Interviewer: The target is a Mrr-like N-terminal domain-containing restriction system protein from the Parcubacteria group: MDNTNFEQKILERMSALEQRVDKLENGGSKTVNAHGVAKKLSIKEFIMTKKLDDDVKRTLAIAYFIEHMENTKPFNTEDLKKAFRLAKISLPLNINDKINMNIRVGRIMEAEEKKDSKKAWELTATGETFVENELNK

The starting design is an 81-residue minibinder: SRREELEREAERLQRELEQMQRELEARANELEARMAELERRGASVSGAEFREYRRDFGELRRQMIAFQEKLARQKRVRRQL

Co-folded model of the target and the binder:
Amino acid sequence: MDNTNFEQKILERMSALEQRVDKLENGGSKTVNAHGVAKKLSIKEFIMTKKLDDDVKRTLAIAYFIEHMENTKPFNTEDLKKAFRLAKISLPLNINDKINMNIRVGRIMEAEEKKDSKKAWELTATGETFVENELNK
Amino acid sequence: SRREELEREAERLQRELEQMQRELEARANELEARMAELERRGASVSGAEFREYRRDFGELRRQMIAFQEKLARQKRVRRQL
Repeated sequence: MDNTNFEQKILERMSALEQRVDKLENGGSKTVNAHGVAKKLSIKEFIMTKKLDDDVKRTLAIAYFIEHMENTKPFNTEDLKKAFRLAKISLPLNINDKINMNIRVGRIMEAEEKKDSKKAWELTATGETFVENELNK
Repeated sequence: SRREELEREAERLQRELEQMQRELEARANELEARMAELERRGASVSGAEFREYRRDFGELRRQMIAFQEKLARQKRVRRQL
């Protein structure tokens, strides 16, 4: 096959694969707009799919959403506060305590780099699995 | 002669590009098959599985960049002919 023709075809296949994985990863939380672009679920819609009966779980679910749906990784306390506000969920009195509780059970970890000169965090694979599999209604 | 050396280099590059095409095709086929399986499972696919898939897709992307670099080198050699 001509090298340039091959290049074109493989790039098209790669672009299609990238779109398919993006759609599938966000598919339960996306709608397609009139232009065929996948629409992400709002933070409110996402939270409504989860069983969140305490602030530790709410903090974890919010962190998951901003990390995976808004691509906010790592996150700091200000990122979480903004997300709680947008979700119309009461901010925990001590959000750092809720972060630390999630760290203690291995669902959140401190990120390698600070964000805005402050401590930052990210979900562990355990935390991600917990949100995805254990917090569904 | 110089022309003969350039022609041998161009032929060597073409053989390498053809091998890279076969490797890229095989990896793309594998990722397409895995993508179809993930699509069949749908909502039960974990975040860890998505990260694994994306890592392997990144390897394909790096192989594609290497192919493009070698193709550019071949074009430079052919311009000298």

How does it sit?

Designer: Its two helices lie along a target helix. The first pairs acidic side chains with the target's Arg13 and Arg20, while the second covers the target's hydrophobic Ile10, Leu11, Met14 and Val21. All structures and outcomes here are computed predictions, not measurements.

Interviewer: What do the binder substitutions Q21T, E25W and R51K do?

Designer: Predicted binding is about unchanged, so the start remains the parent sequence. On the binder's first helix, Thr21 loses hydrogen bonds to target Met1 and Asn3, while Trp25 trades a salt bridge for packing on target Phe6, Lys9 and Arg13. On its second, Lys51 drops the bridge to target Glu128. New packing may offset these losses.

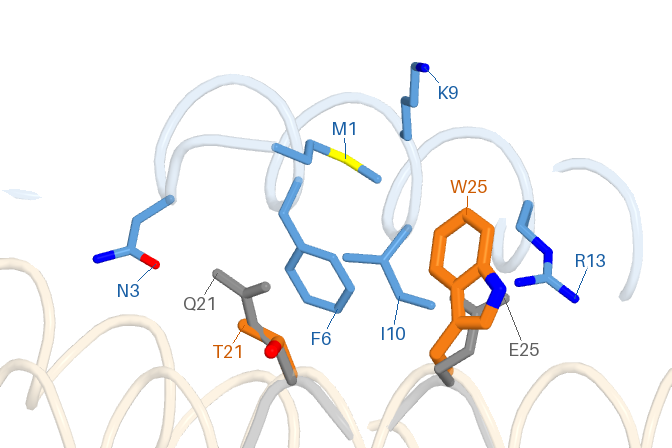
E25W and Q21T near target Asn3, Phe6 and Arg13, with old side chains gray, new ones orange and target residues blue. Dashes in these pictures mark polar contacts in a single prediction; the text counts only contacts that most of the models share.

Interviewer: And M35L with Q68M?

Designer: The predicted effect is neutral. Leu35, on the first helix, keeps target Leu17, Arg20 and Val21 but misses Leu24. Met68, on the second, exchanges a hydrogen bond to target Glu7 for packing on Glu7, Leu41 and Met69.

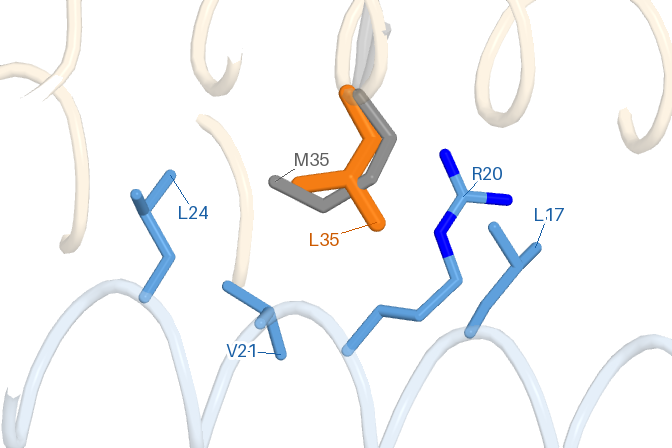
M35L beside target Leu17, Arg20, Val21 and Leu24.

Interviewer: Suppose Q68M comes with Q21N.

Designer: That mutant is expected to be a weaker binder. The shorter Asn21 loses its hydrogen bonds to target Met1 and Asn3, the pose shifts, and other contacts with Asn3 disappear. Met68 now touches only target Glu7.

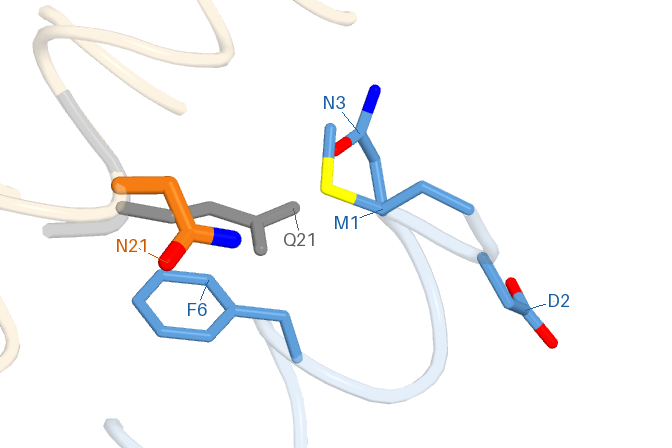
Q21N near target Met1, Asn3 and Phe6.

Interviewer: What about N29Q, E32D and M35Y, on the first helix?

Designer: The predicted effect is strongly negative. The binder sits differently: positions 29 and 32 let go of target Arg13, and Tyr35 only grazes target Val21 and Leu24. Aspartate may be too short, or tyrosine too bulky.

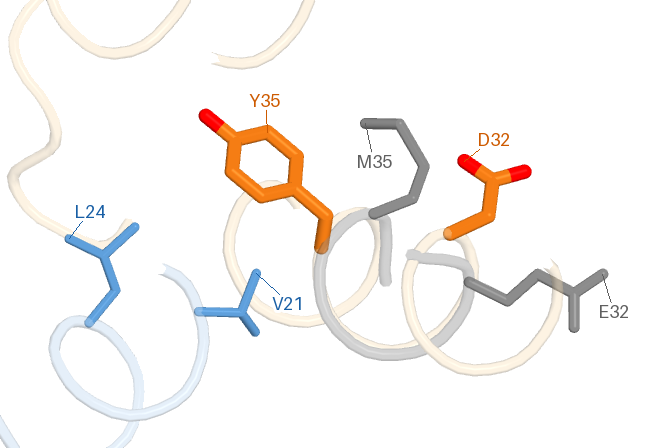
M35Y and E32D with target Val21 and Leu24.

Interviewer: How do L24Y, A36N and R54K fare?

Designer: A weaker binder is expected. Tyr24 extends from target Phe6 to Ile10 and Met14, and Asn36 hydrogen-bonds to target Arg20. But the pose shifts, Lys54 loses target Val21 and Asp22, and binder Glu25 loses its bridge to target Arg13.

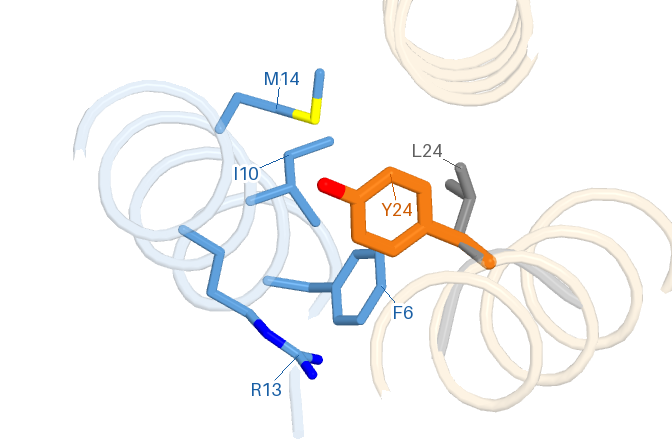
L24Y among target Phe6, Ile10, Arg13 and Met14.

Interviewer: And R61K with A72I, on the second helix?

Designer: This is expected to be a stronger binder, and becomes the parent sequence. Lys61 keeps arginine's contacts with target Met14 and Glu18, adding Leu41 and a salt bridge to Glu45. Ile72 reaches target Tyr64, His68 and Met69, where alanine made no lasting contact. Both extend the interface beyond the main target helix, so either could contribute.

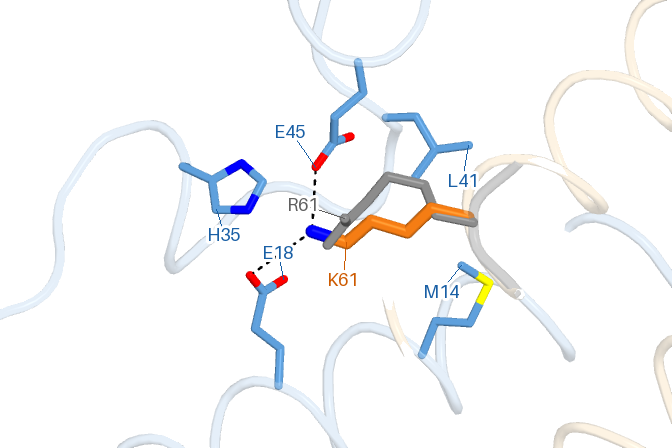
R61K with target Met14, Glu18, Leu41 and Glu45.

Interviewer: What happens with F50M, Y53L and L71Y?

Designer: The predicted effect is heavily negative, with no reliable placement of the binder. In the parent sequence, Phe50 and Tyr53 cover target Val21, and Leu71 rests on target Asn3 and Glu7. Without a pose, the cause stays open.

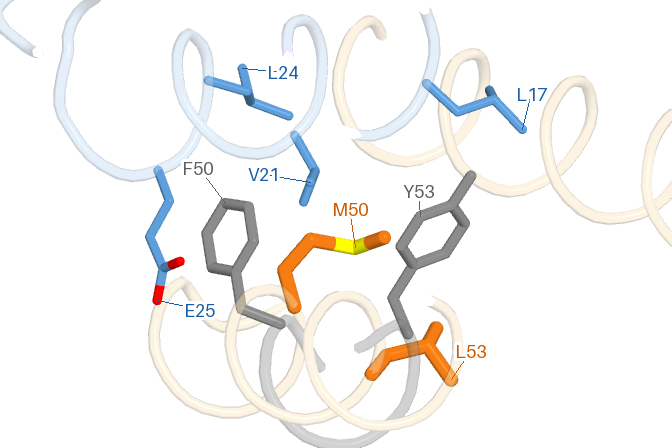
Y53L and F50M overlaid on the parent's pose, near target Val21, Leu24 and Glu25.

Interviewer: Take E39D, Q68W and E69M.

Designer: This mutant is expected to be a far weaker binder, and its position is uncertain. The replaced residues made salt bridges to target Arg20 and Lys50 and a hydrogen bond to target Glu7. Shortening one acid, removing another or adding a bulky ring could each matter.

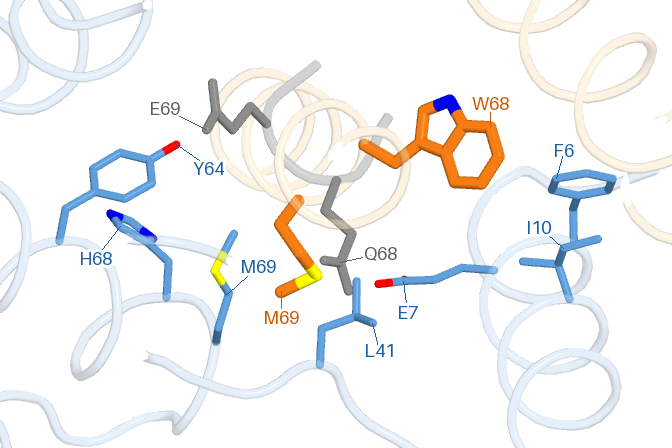
E69M and Q68W overlaid on the parent's pose, near target Glu7, Leu41 and Met69.

Interviewer: What of R62F, Q68R and R73H?

Designer: They have a large negative predicted effect. Arg68 gains a salt bridge to target Glu7, but Phe62 leaves target Thr49 and His73 loses the bridge to target Glu132. Binder Lys61 also parts from target Glu18, so one new charge pair apparently fails to compensate.

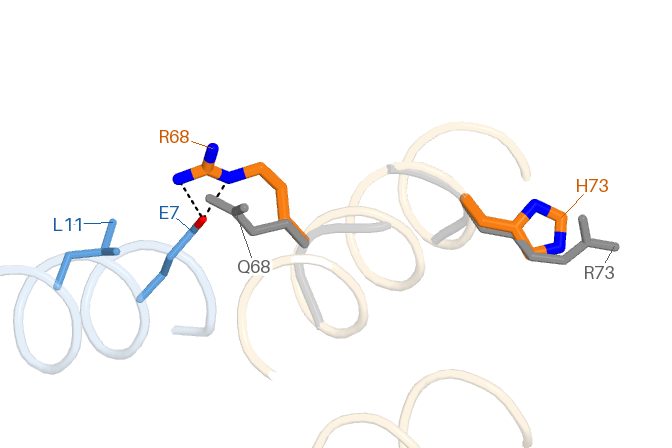
Q68R and R73H with target Glu7 and Leu11.

Interviewer: How about M35L, Y53L and R54Y?

Designer: The predicted effect is positive, and all three enter the parent sequence. Leu35 covers less than methionine, just target Arg20 and Val21, and Leu53 stays on Val21. Tyr54 replaces salt bridges to target Asp22 and Glu25 with packing and a hydrogen bond on Glu25, keeping Val21. Its ring and hydroxyl plausibly suit this partly hydrophobic, partly acidic patch.

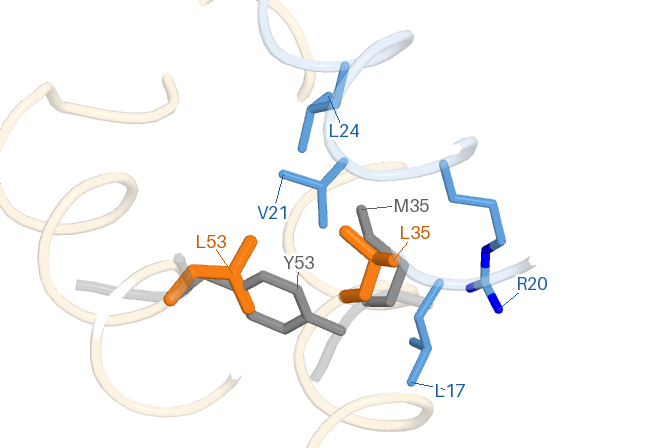
M35L and Y53L near target Leu17, Arg20, Val21 and Leu24.

Interviewer: And L17F, E69R and L71Q?

Designer: Expect a much weaker binder. Phe17 still touches target Asn3, and Gln71 swaps packing for a hydrogen bond to target Glu7. Arg69 loses the bridge to target Lys50, which may repel it. The pose shifts, and binder Lys61 stops packing on target Leu41 and Glu45.

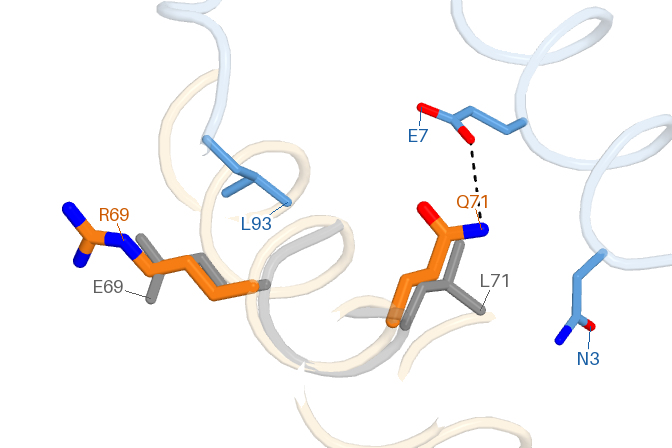
E69R and L71Q with target Asn3 and Glu7.

Interviewer: What do G42R and Y54F do?

Designer: Their predicted effect is negative. Phe54 still packs on target Val21 and Glu25 but lacks the hydroxyl that bonded to Glu25. That is a plausible cause, though replacing the flexible loop glycine could also matter; either residue there only brushes target Leu24.

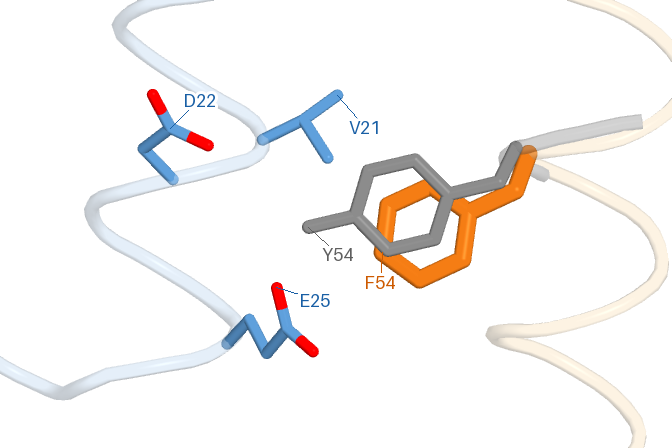
Y54F beside target Val21, Asp22 and Glu25.

Interviewer: Consider Q21N, F67W and I72A.

Designer: The mutant is expected to be a much weaker binder. Asn21 again loses the hydrogen bonds to target Met1 and Asn3, and little Ala72 keeps target His68 but not Tyr64. Trp67 adds packing on target Asn3, while binder Glu25 loses its bridge to target Arg13.

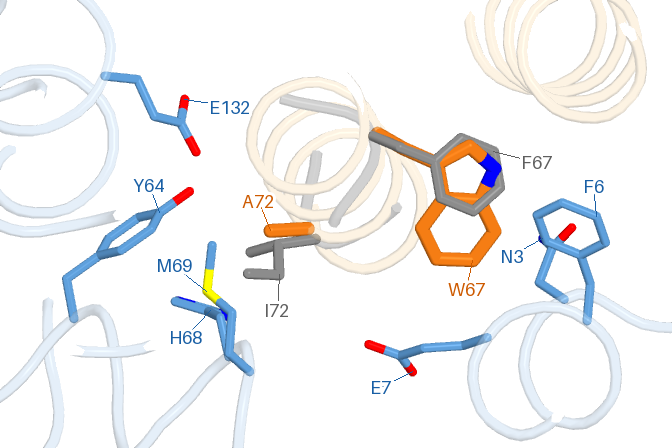
F67W and I72A near target Asn3, Phe6, Tyr64 and His68.

Interviewer: What about A28G, F50L and Q74K?

Designer: There is little predicted change. Gly28's backbone hydrogen-bonds to target Arg13 and Lys74 bonds to target Asn3, where their predecessors hardly touched. Leu50 keeps target Leu24 but loses Glu25, so gains and losses may cancel.

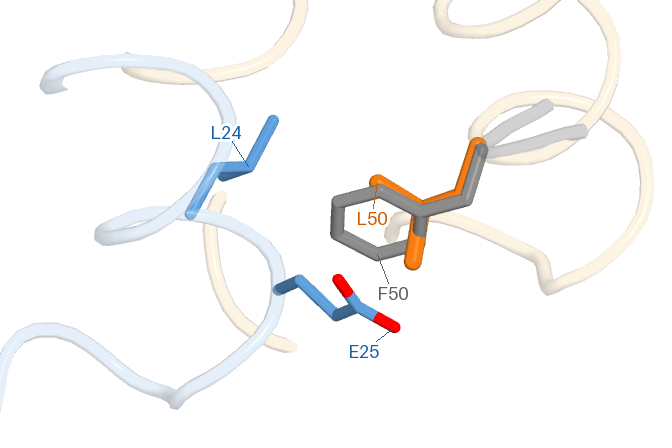
F50L beside target Leu24 and Glu25.

Interviewer: And E25D, I72L and Q74H?

Designer: The predicted effect is sharply negative, which the local contacts don't explain. Asp25 still pairs with target Arg13, Leu72 still meets target Tyr64 and His68, and His74 remains at the fringe of target Asn3. Elsewhere, binder Lys61, Ile65 and Leu71 lose contacts, perhaps reflecting a subtly altered fit.

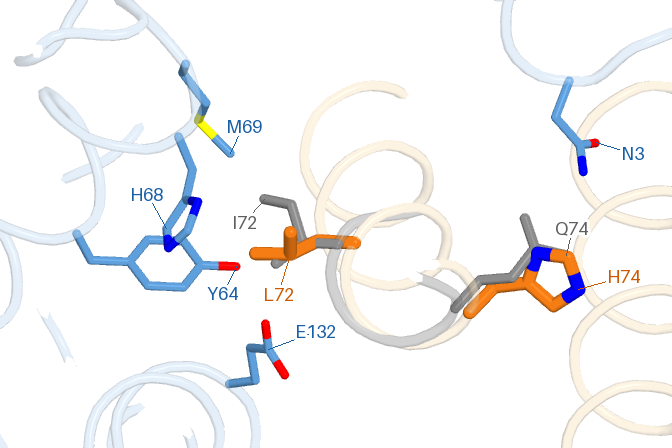
I72L and Q74H near target Asn3, Tyr64 and His68.

Interviewer: How does L53M with L60Y compare?

Designer: Predicted binding stays level. Met53 packs on target Val21 as leucine did, and Tyr60 adds target Ile10 to its contact with Met14. The ring seems to fit without adding any advantage.

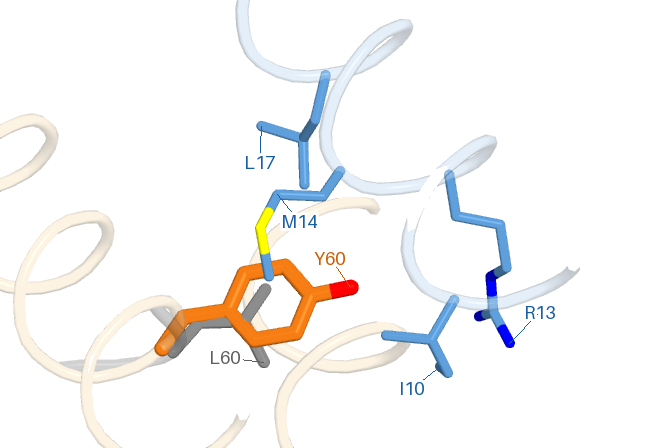
L60Y among target Ile10, Arg13, Met14 and Leu17.

Interviewer: What happens with F50Y, F57Q and Q68M?

Designer: A stronger binder is expected, making this the parent sequence. Tyr50 moves from target Leu24 to Val21 and adds a hydrogen bond to Glu25. Gln57 gives up packing on target Met14 and Leu17 but bonds to Glu18's backbone. Met68 trades its bond to target Glu7 for hydrophobic Leu41 and Met69. Earlier Q68M mutants showed no gain, so the combination may matter.

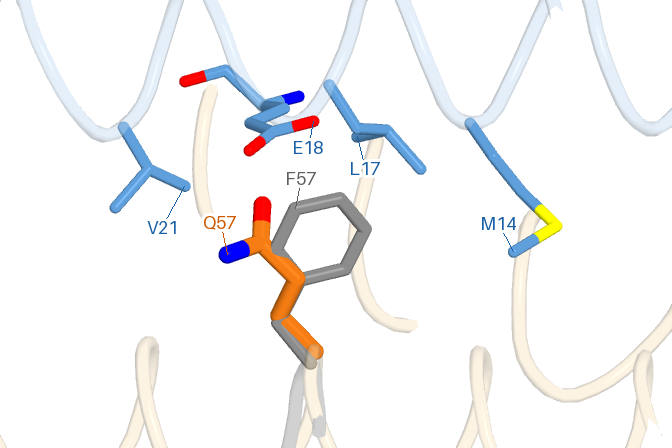
F57Q near target Met14, Leu17, Glu18 and Val21.

Interviewer: And K61Y with E69N?

Designer: The predicted effect is strongly negative, and no dependable pose emerges. Both substitutions remove charges: Lys61 paired with target Glu18 and Glu45, and Glu69 with target Lys50. Losing those salt bridges is a likely explanation.

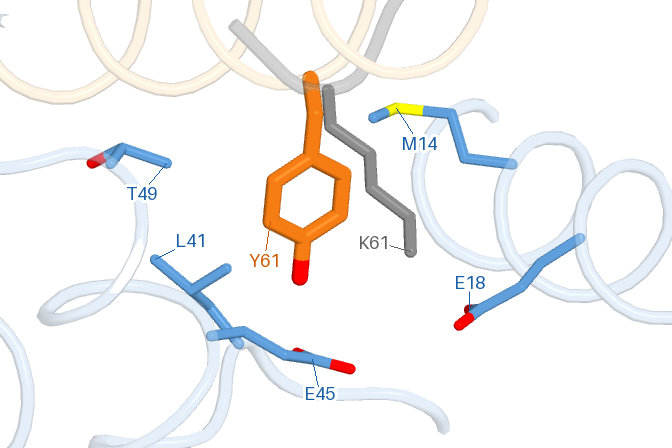
K61Y overlaid on the parent's pose, near target Met14, Glu18, Leu41 and Glu45.

Interviewer: Which design comes out best?

Designer: The one carrying M35L, F50Y, Y53L, R54Y, F57Q, R61K, Q68M and A72I. It is expected to be a far stronger binder than the start, with a confidently modelled interface: SRREELEREAERLQRELEQMQRELEARANELEARLAELERRGASVSGAEYRELYRDQGELKRQMIAFMEKLIRQKRVRRQL

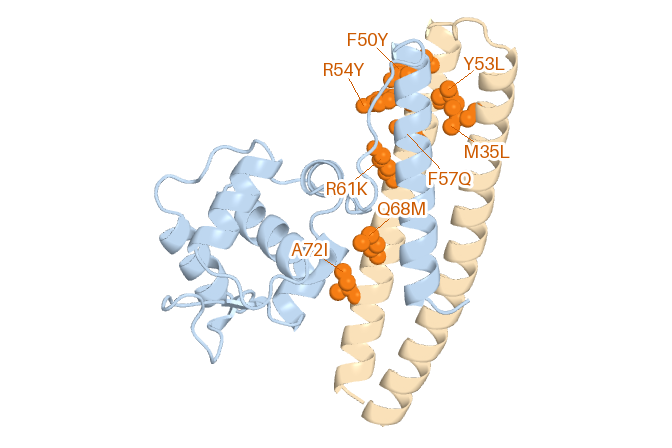
The final complex, with target pale blue, binder pale orange and substituted side chains as orange spheres.

Interviewer: So what does this target want from a binder?

Designer: The predictions favor hydrophobic packing flanked by matched charges. Binder Leu24 and Phe67 cover target Phe6, Leu35 and Met64 follow the main target helix, and Met68 and Ile72 reach target Leu41, Met69, Tyr64 and His68.

They favor glutamates at binder positions 32, 39 and 69, facing target Arg13, Arg20 and Lys50, with Lys61 between target Glu18 and Glu45, and Arg73 at target Glu132. Near target Val21 and Glu25, tyrosines at binder positions 50 and 54 feature in the predicted gains, as does Gln57 beside target Glu18.

They argue against shortening the binder's interface glutamates, removing the charges at 61, 69 or 73, and putting asparagine at 21. Every mutant combines substitutions, so each single preference remains an inference.